The target is a DUF6706 family protein from Pedobacter.

Target sequence: MTIGNYIKSKLNKFQFSIEDAELEAELINQDLSAATEYTKDHLIPIKKVLISIIPELLLAPDISEGDFSIKYKVDGIKAYYSLLCNDTGLPDIYNPSQDAIVDRSDIW

Starting antibody Fv, with heavy chain (HC) and light chain (LC) each numbered sequentially: VH: EVQLLESGGRLVQPGGSLTLSCAASGFTFGDRSMSWLRQAPGKGLEWVSGILRDGSNTYYAASVKGRFTISRDNSKNTLYLQMNSLTADDTAVYYCAKGGEDVGGIAYLAYWGQGTLVTVSS VL: DIQMTQSPSTLSASVGDRVNITCRASQSVYRYFAWYQQKPGKAPKFLMYKGFYLQTGVPSRFSGSGSGTEFTLTISSLQPDDFATYYCQHVLQPPYTFGQGTKVEIK

In silico complex, binder last:
Amino acid sequence: MTIGNYIKSKLNKFQFSIEDAELEAELINQDLSAATEYTKDHLIPIKKVLISIIPELLLAPDISEGDFSIKYKVDGIKAYYSLLCNDTGLPDIYNPSQDAIVDRSDIW
Amino acid sequence: EVQLLESGGRLVQPGGSLTLSCAASGFTFGDRSMSWLRQAPGKGLEWVSGILRDGSNTYYAASVKGRFTISRDNSKNTLYLQMNSLTADDTAVYYCAKGGEDVGGIAYLAYWGQGTLVTVSS
Amino acid sequence: DIQMTQSPSTLSASVGDRVNITCRASQSVYRYFAWYQQKPGKAPKFLMYKGFYLQTGVPSRFSGSGSGTEFTLTISSLQPDDFATYYCQHVLQPPYTFGQGTKVEIK
Repeated sequence: MTIGNYIKSKLNKFQFSIEDAELEAELINQDLSAATEYTKDHLIPIKKVLISIIPELLLAPDISEGDFSIKYKVDGIKAYYSLLCNDTGLPDIYNPSQDAIVDRSDIW
Repeated sequence: EVQLLESGGRLVQPGGSLTLSCAASGFTFGDRSMSWLRQAPGKGLEWVSGILRDGSNTYYAASVKGRFTISRDNSKNTLYLQMNSLTADDTAVYYCAKGGEDVGGIAYLAYWGQGTLVTVSS
Repeated sequence: DIQMTQSPSTLSASVGDRVNITCRASQSVYRYFAWYQQKPGKAPKFLMYKGFYLQTGVPSRFSGSGSGTEFTLTISSLQPDDFATYYCQHVLQPPYTFGQGTKVEIK
């Protein structure tokens, strides 16, 4: 299974898809190619690619004006995004930490 | 600190060949994709070629495809550009470049070398 | 190949002016594009990626907008350091072509 097909498979579980051109662009940003065979060594970079992709998919106009079934898709992929952020230590832009907010009001 | 140093640029005759080198330091070279770009005197920027971190994927601009070959030796932290069948249109300053920490790849080019001049003239 | 066309080719402006530079792609590049600044005798400086994310150290007077086929770089109040040539580049797929450049000159 290629890296490209692995990522498409993950997005398709949440009923989202990505254009091949966008997927390759995002992968190249992590120094990867969609045609490369997936191995366990790619897991962390792939999670970072998914963290980059998911917010871009959610900016589409049809997502922001969707009905109830669109809301289920958005909630599902946001929950997945949250798990990816936790696994990589990257910030979840949809669920910022309360501790981070307190730290920015800043104790000096 | 990231440092990129191109070398090998010189005067060559039309139809000639030349190999450029780029010595890299200040980062893990084998983890990063690299690019060559050029700028003819008084002209705009042109992306020439890119290579992914393991050397398995290479990409070229249409103007150089079939004549130029990008390669890398990760054990020597060195990027190469083999240029064949040179014409006057290949006269330019050649830069090696890489992506930054926030966004990488062969296109978002945050670090550039100083450049090396290639002149193709009879 | 995707063609990038900048306008204007040359722009004369005074310090304090608001400056807009437009770039058009021959097909949709979504938000996969970048802006660069170049001064004579120097390598290009990376300014922006994905339409509006500023590279670290770029002043906040620089901003960007657009997606798909049309993109705009804005300098809200031109400073002496901003007189340079600006290039757009698409980064959707190789080859990653540049626009022809926009030279910003003192009026």

Every structure and binding effect described here comes from prediction rather than measurement.

## Candidate 1: LC Y30K

Problem: LC Y30, in CDR-L1, rests against target E22. Is Y30K favourable or unfavourable for binding?

Solution: Neither; it looks neutral in the prediction. Lysine forms salt bridges with target E19 and E22, but these may only offset the lost ring packing. The starting design remains the parent sequence, our best so far.

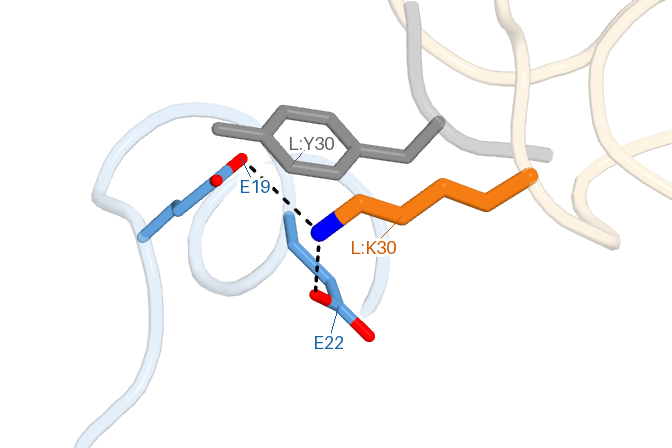
LC Y30K beside target E19 and E22, with the old side chain gray, the new one orange and target residues blue. Here and below, any dashes link polar atoms that lie close in one sampled model; only those that persist from model to model count as bonds in the text.

## Candidate 2: HC D31N

Problem: HC D31, in CDR-H1, grazes the target's own D31. Suppose we introduce D31N. What happens to binding?

Solution: Probably little change. Asparagine finds no lasting contact, and the two aspartates may have been too loosely associated for their repulsion to matter.

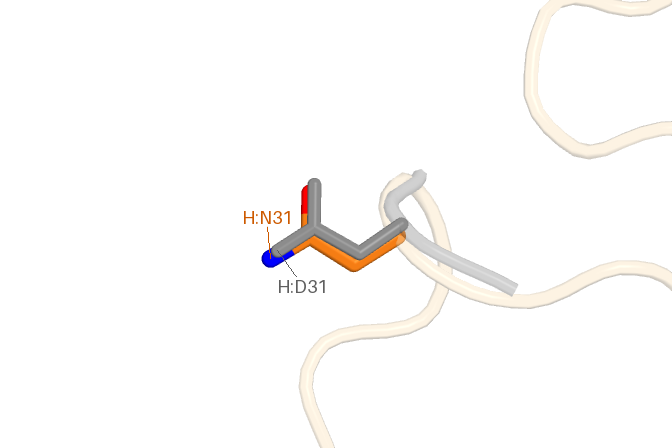
HC D31N, with the old binder overlaid on the new pose and no target residue near enough to draw.

## Candidate 3: LC Y96S

Problem: LC Y96, in CDR-L3, just brushes target I28. Does Y96S cost us anything?

Solution: No, predicted binding holds. Serine falls short of the target and LC R31 loses its salt bridge to target E56, but LC P94 settles against I28, perhaps compensating.

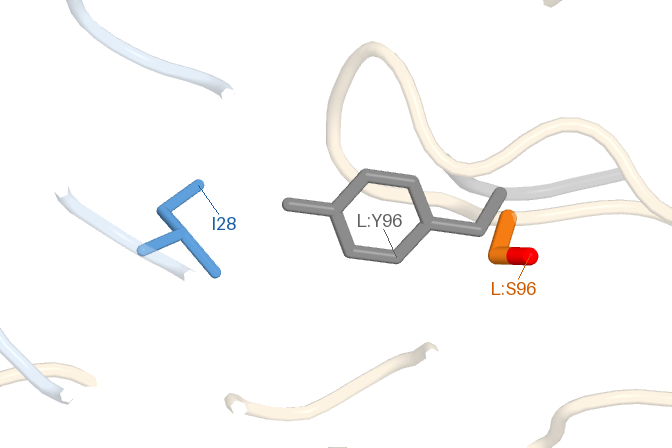
LC Y96S near target I28.

## Candidate 4: HC D102R

Problem: HC D102, in CDR-H3, has no stable target contact. Is D102R favourable or unfavourable?

Solution: Favourable, by prediction. Arginine only skims target P91, but the pose shifts: HC R53 now lies against target D31, while HC V103 leaves target N29. The gain may owe more to this rearrangement than to arginine's own contacts. D102R joins the parent sequence.

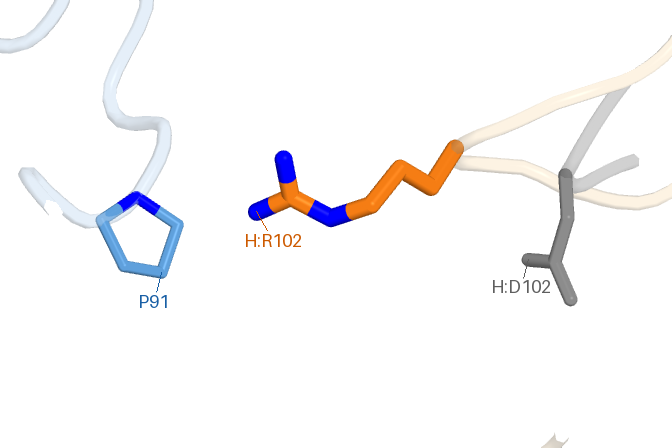
HC D102R near target P91.

## Candidate 5: HC L52F

Problem: HC L52, in CDR-H2, lightly touches target I28 and D31. What would L52F do to binding?

Solution: It would likely improve greatly. The pose shifts and phenylalanine packs against both residues, its larger hydrophobic ring apparently filling space that leucine left open. The parent sequence now carries HC D102R+L52F.

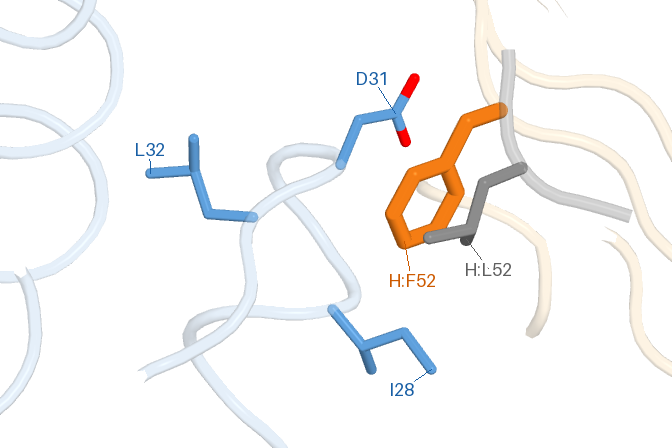
HC L52F with target I28, D31 and L32.

## Candidate 6: HC G104R

Problem: HC G104, in CDR-H3, makes glancing contact with target N29. Does G104R cost us anything?

Solution: Yes, predicted binding drops. The pose moves and arginine ends up near target K48, where the positive charges probably repel. We keep glycine.

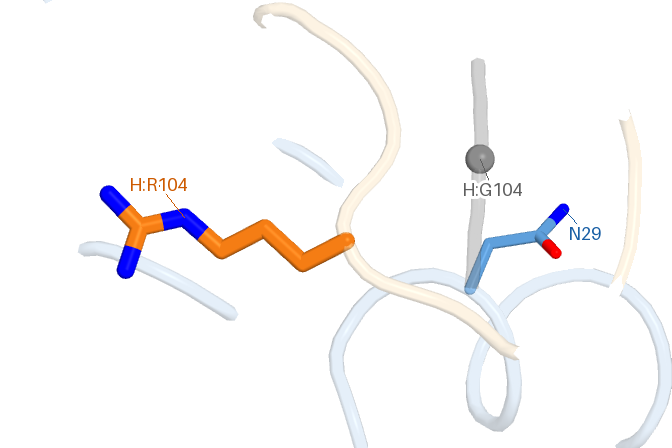
HC G104R near target N29, with the old binder overlaid on the new pose.

## Candidate 7: HC G30S

Problem: HC G30, in CDR-H1, has no persistent target contact. Is G30S favourable or unfavourable?

Solution: Neither, according to the prediction. Serine also stays clear of the target, so its hydroxyl presumably has nothing to add.

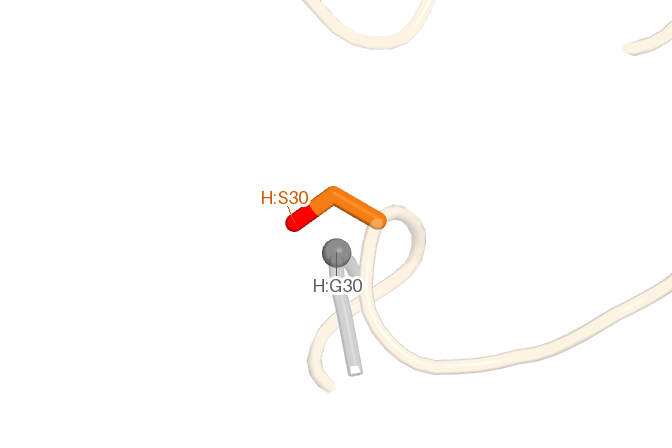
HC G30S, with no target residue close enough to show.

## Candidate 8: HC F52Q

Problem: HC F52 lies against target I28 and D31. Suppose we swap in glutamine. How does binding respond?

Solution: It would probably weaken. Glutamine keeps the D31 contact but loses I28, and LC L92 leaves target A21. New LC hydrogen bonds appear, but a polar amide seems a poor substitute for a ring beside isoleucine. F52 stays.

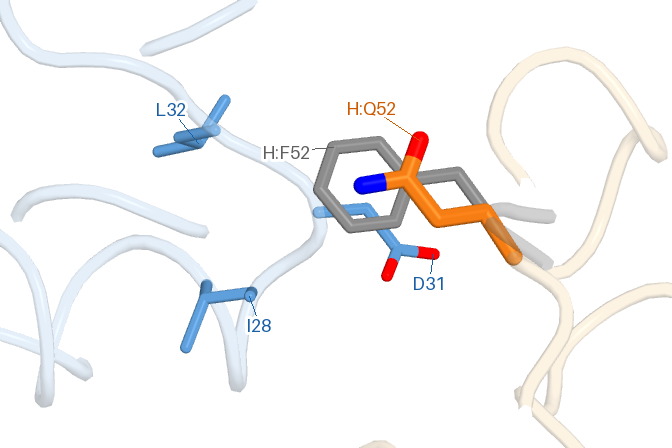
HC F52Q with target I28, D31 and L32.

## Candidate 9: HC R102K

Problem: HC R102 now brushes target Y81, P91 and I93. Does R102K cost us anything?

Solution: No cost is predicted. The pose shifts and lysine holds no lasting contact, suggesting that arginine's light touches contribute little.

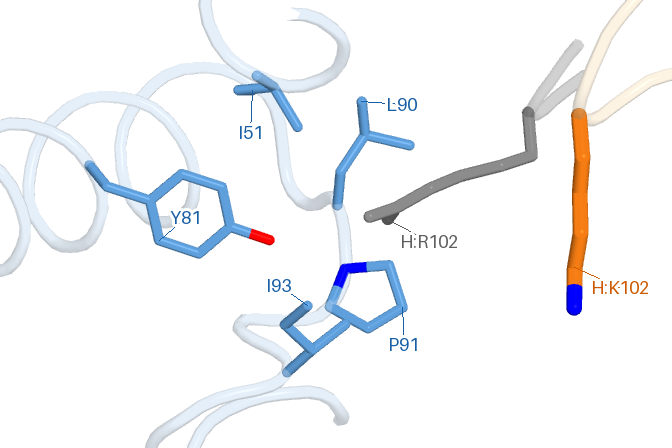
HC R102K near target Y81, P91 and I93.

## Candidate 10: HC E101K

Problem: HC E101, in CDR-H3, grazes target K48. Is E101K favourable or unfavourable?

Solution: Unfavourable, in the model. Lysine gains a salt bridge with target D103, and LC Y49 meets target W108, so the new contacts do not explain the loss. Giving up a negative charge near K48 may be responsible. We keep E101.

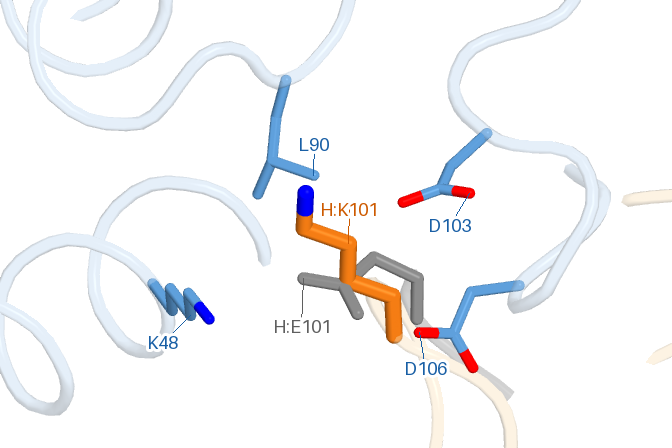
HC E101K with target K48, L90, D103 and D106.

## Candidate 11: HC R53H

Problem: HC R53, in CDR-H2, hydrogen-bonds to the backbone of target Q30 and holds target D31 through packing, a salt bridge and its own backbone. What would R53H do?

Solution: Probably very little. Histidine hydrogen-bonds to D31 through both backbone and side chain, which seems sufficient without the salt bridge.

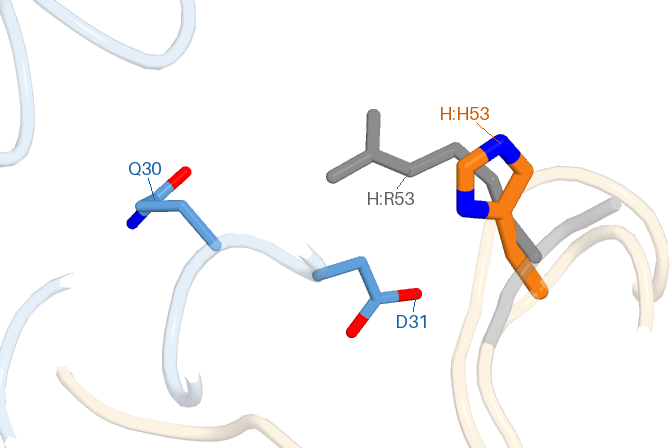
HC R53H with target Q30 and D31.

## Candidate 12: HC R102E

Problem: HC R102 sits at the edge of target Y81, P91 and I93. Does reversing its charge with R102E cost us anything?

Solution: No, modelled binding holds. The pose shifts and glutamate finds no stable partner. Positive charge is therefore unlikely to explain the earlier gain over aspartate.

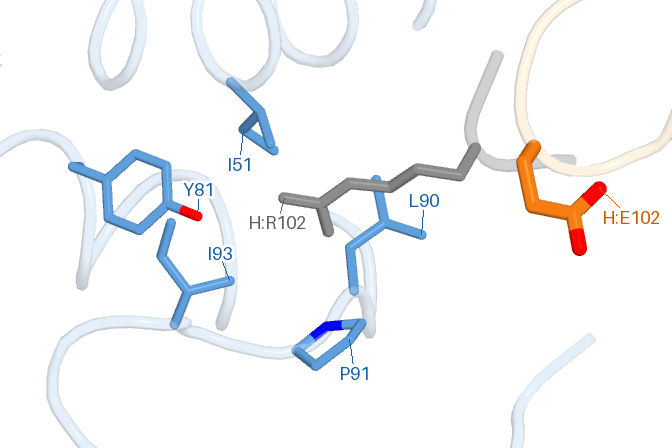
HC R102E near target Y81, P91 and I93.

## Candidate 13: HC S33N

Problem: HC S33, in CDR-H1, hydrogen-bonds to target D31. Is S33N favourable or unfavourable?

Solution: Strongly unfavourable, by prediction. Asparagine loses that bond and merely grazes target I28. HC R53 loosens its hold on target D31, HC D54 brings a like charge close to it, and HC I106 leaves I28. The larger side chain probably does not fit, so serine stays.

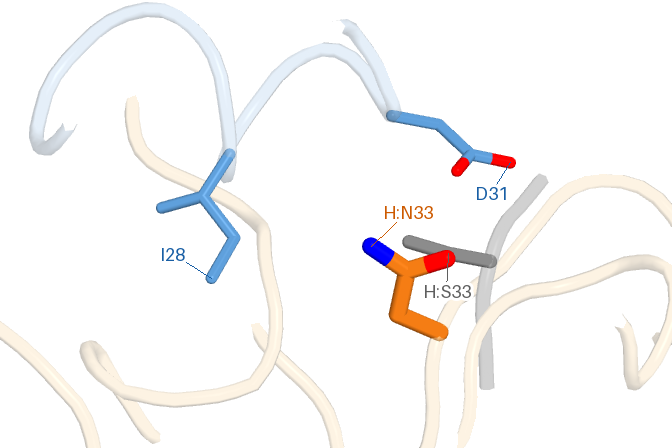
HC S33N with target I28 and D31.

## Candidate 14: LC Y32I

Problem: LC Y32, in CDR-L1, covers target E22, A25 and E26 and hydrogen-bonds to E26. Suppose we introduce Y32I. What happens to binding?

Solution: It would probably weaken sharply. Isoleucine retains only A25, the pose shifts, and HC F52, HC Y59 and LC P94 all lose target I28. Tyrosine's ring and hydroxyl appear to position the whole antibody on this helix, and we keep it.

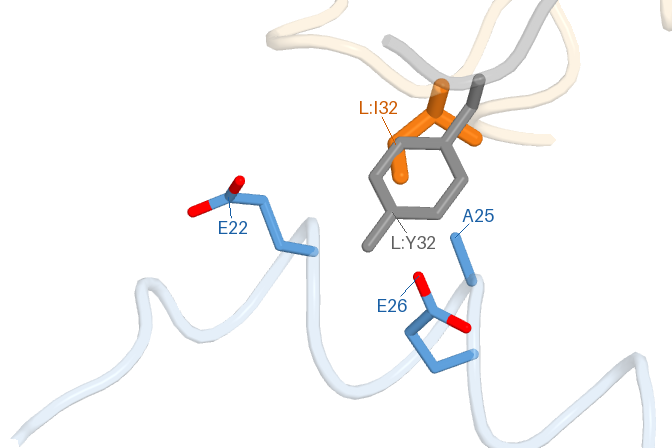
LC Y32I with target E22, A25 and E26.

## Candidate 15: HC R102V

Problem: HC R102 has only slight contact with target Y81, P91 and I93. Does R102V cost us anything?

Solution: No, binding is expected to hold. Valine nestles against target L90 and I107 with no clear benefit, so this position seems tolerant. The parent sequence keeps arginine.

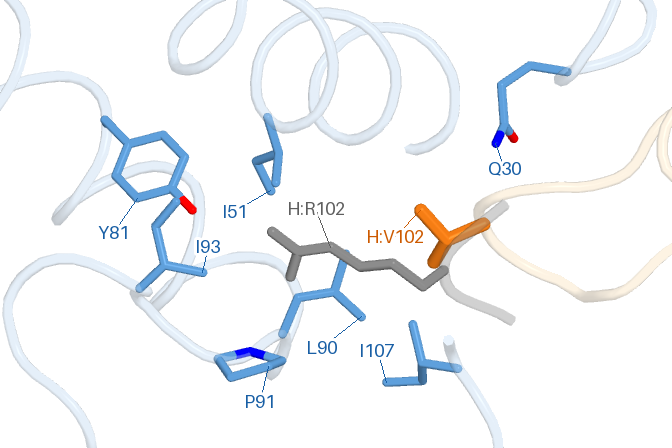
HC R102V with nearby target residues, including L90, P91 and I107.

## Candidate 16: HC I106T

Problem: HC I106, in CDR-H3, rests on target I28. Is I106T favourable or unfavourable?

Solution: Unfavourable, as modelled. Threonine loses that contact and LC L92 leaves target A21, although HC G105 gains a backbone hydrogen bond with target N29. A smaller, polar side chain probably covers I28 poorly. We keep isoleucine.

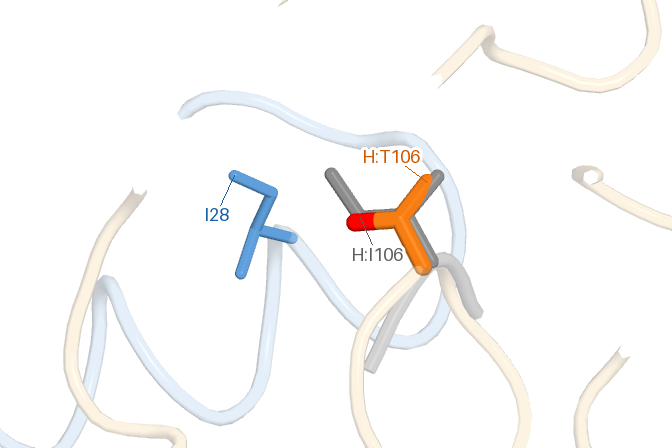
HC I106T beside target I28.

## What the target wants

The best design overall is HC D102R+L52F, predicted to bind far better than the start, with moderate confidence in its interface.

Final sequence: VH: EVQLLESGGRLVQPGGSLTLSCAASGFTFGDRSMSWLRQAPGKGLEWVSGIFRDGSNTYYAASVKGRFTISRDNSKNTLYLQMNSLTADDTAVYYCAKGGERVGGIAYLAYWGQGTLVTVSS VL: DIQMTQSPSTLSASVGDRVNITCRASQSVYRYFAWYQQKPGKAPKFLMYKGFYLQTGVPSRFSGSGSGTEFTLTISSLQPDDFATYYCQHVLQPPYTFGQGTKVEIK

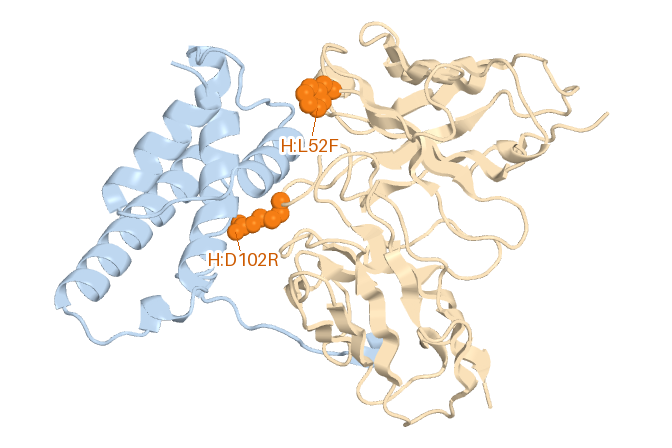
The final complex, with the target pale blue, the binder pale orange and the changed side chains as orange spheres.

The predictions favour hydrophobic cover for target I28, especially an aromatic ring at HC 52 and isoleucine at HC 106, joined by HC Y59 and LC P94. Target D31 suits a small hydrogen-bond donor, serine, at HC 33, with arginine or histidine at HC 53. The helical face at target E22, A25 and E26 favours tyrosine at LC 32. LC K50 and R31 pair with target E26 and E56, though neither was swapped.

HC 102 does about equally well with arginine, lysine, glutamate or valine, and extra salt bridges do not guarantee a gain. The predictions argue against polar replacements at HC 52 and 106, added bulk at HC 33, losing the tyrosine at LC 32, and positive charges at HC 101 or 104, near target K48.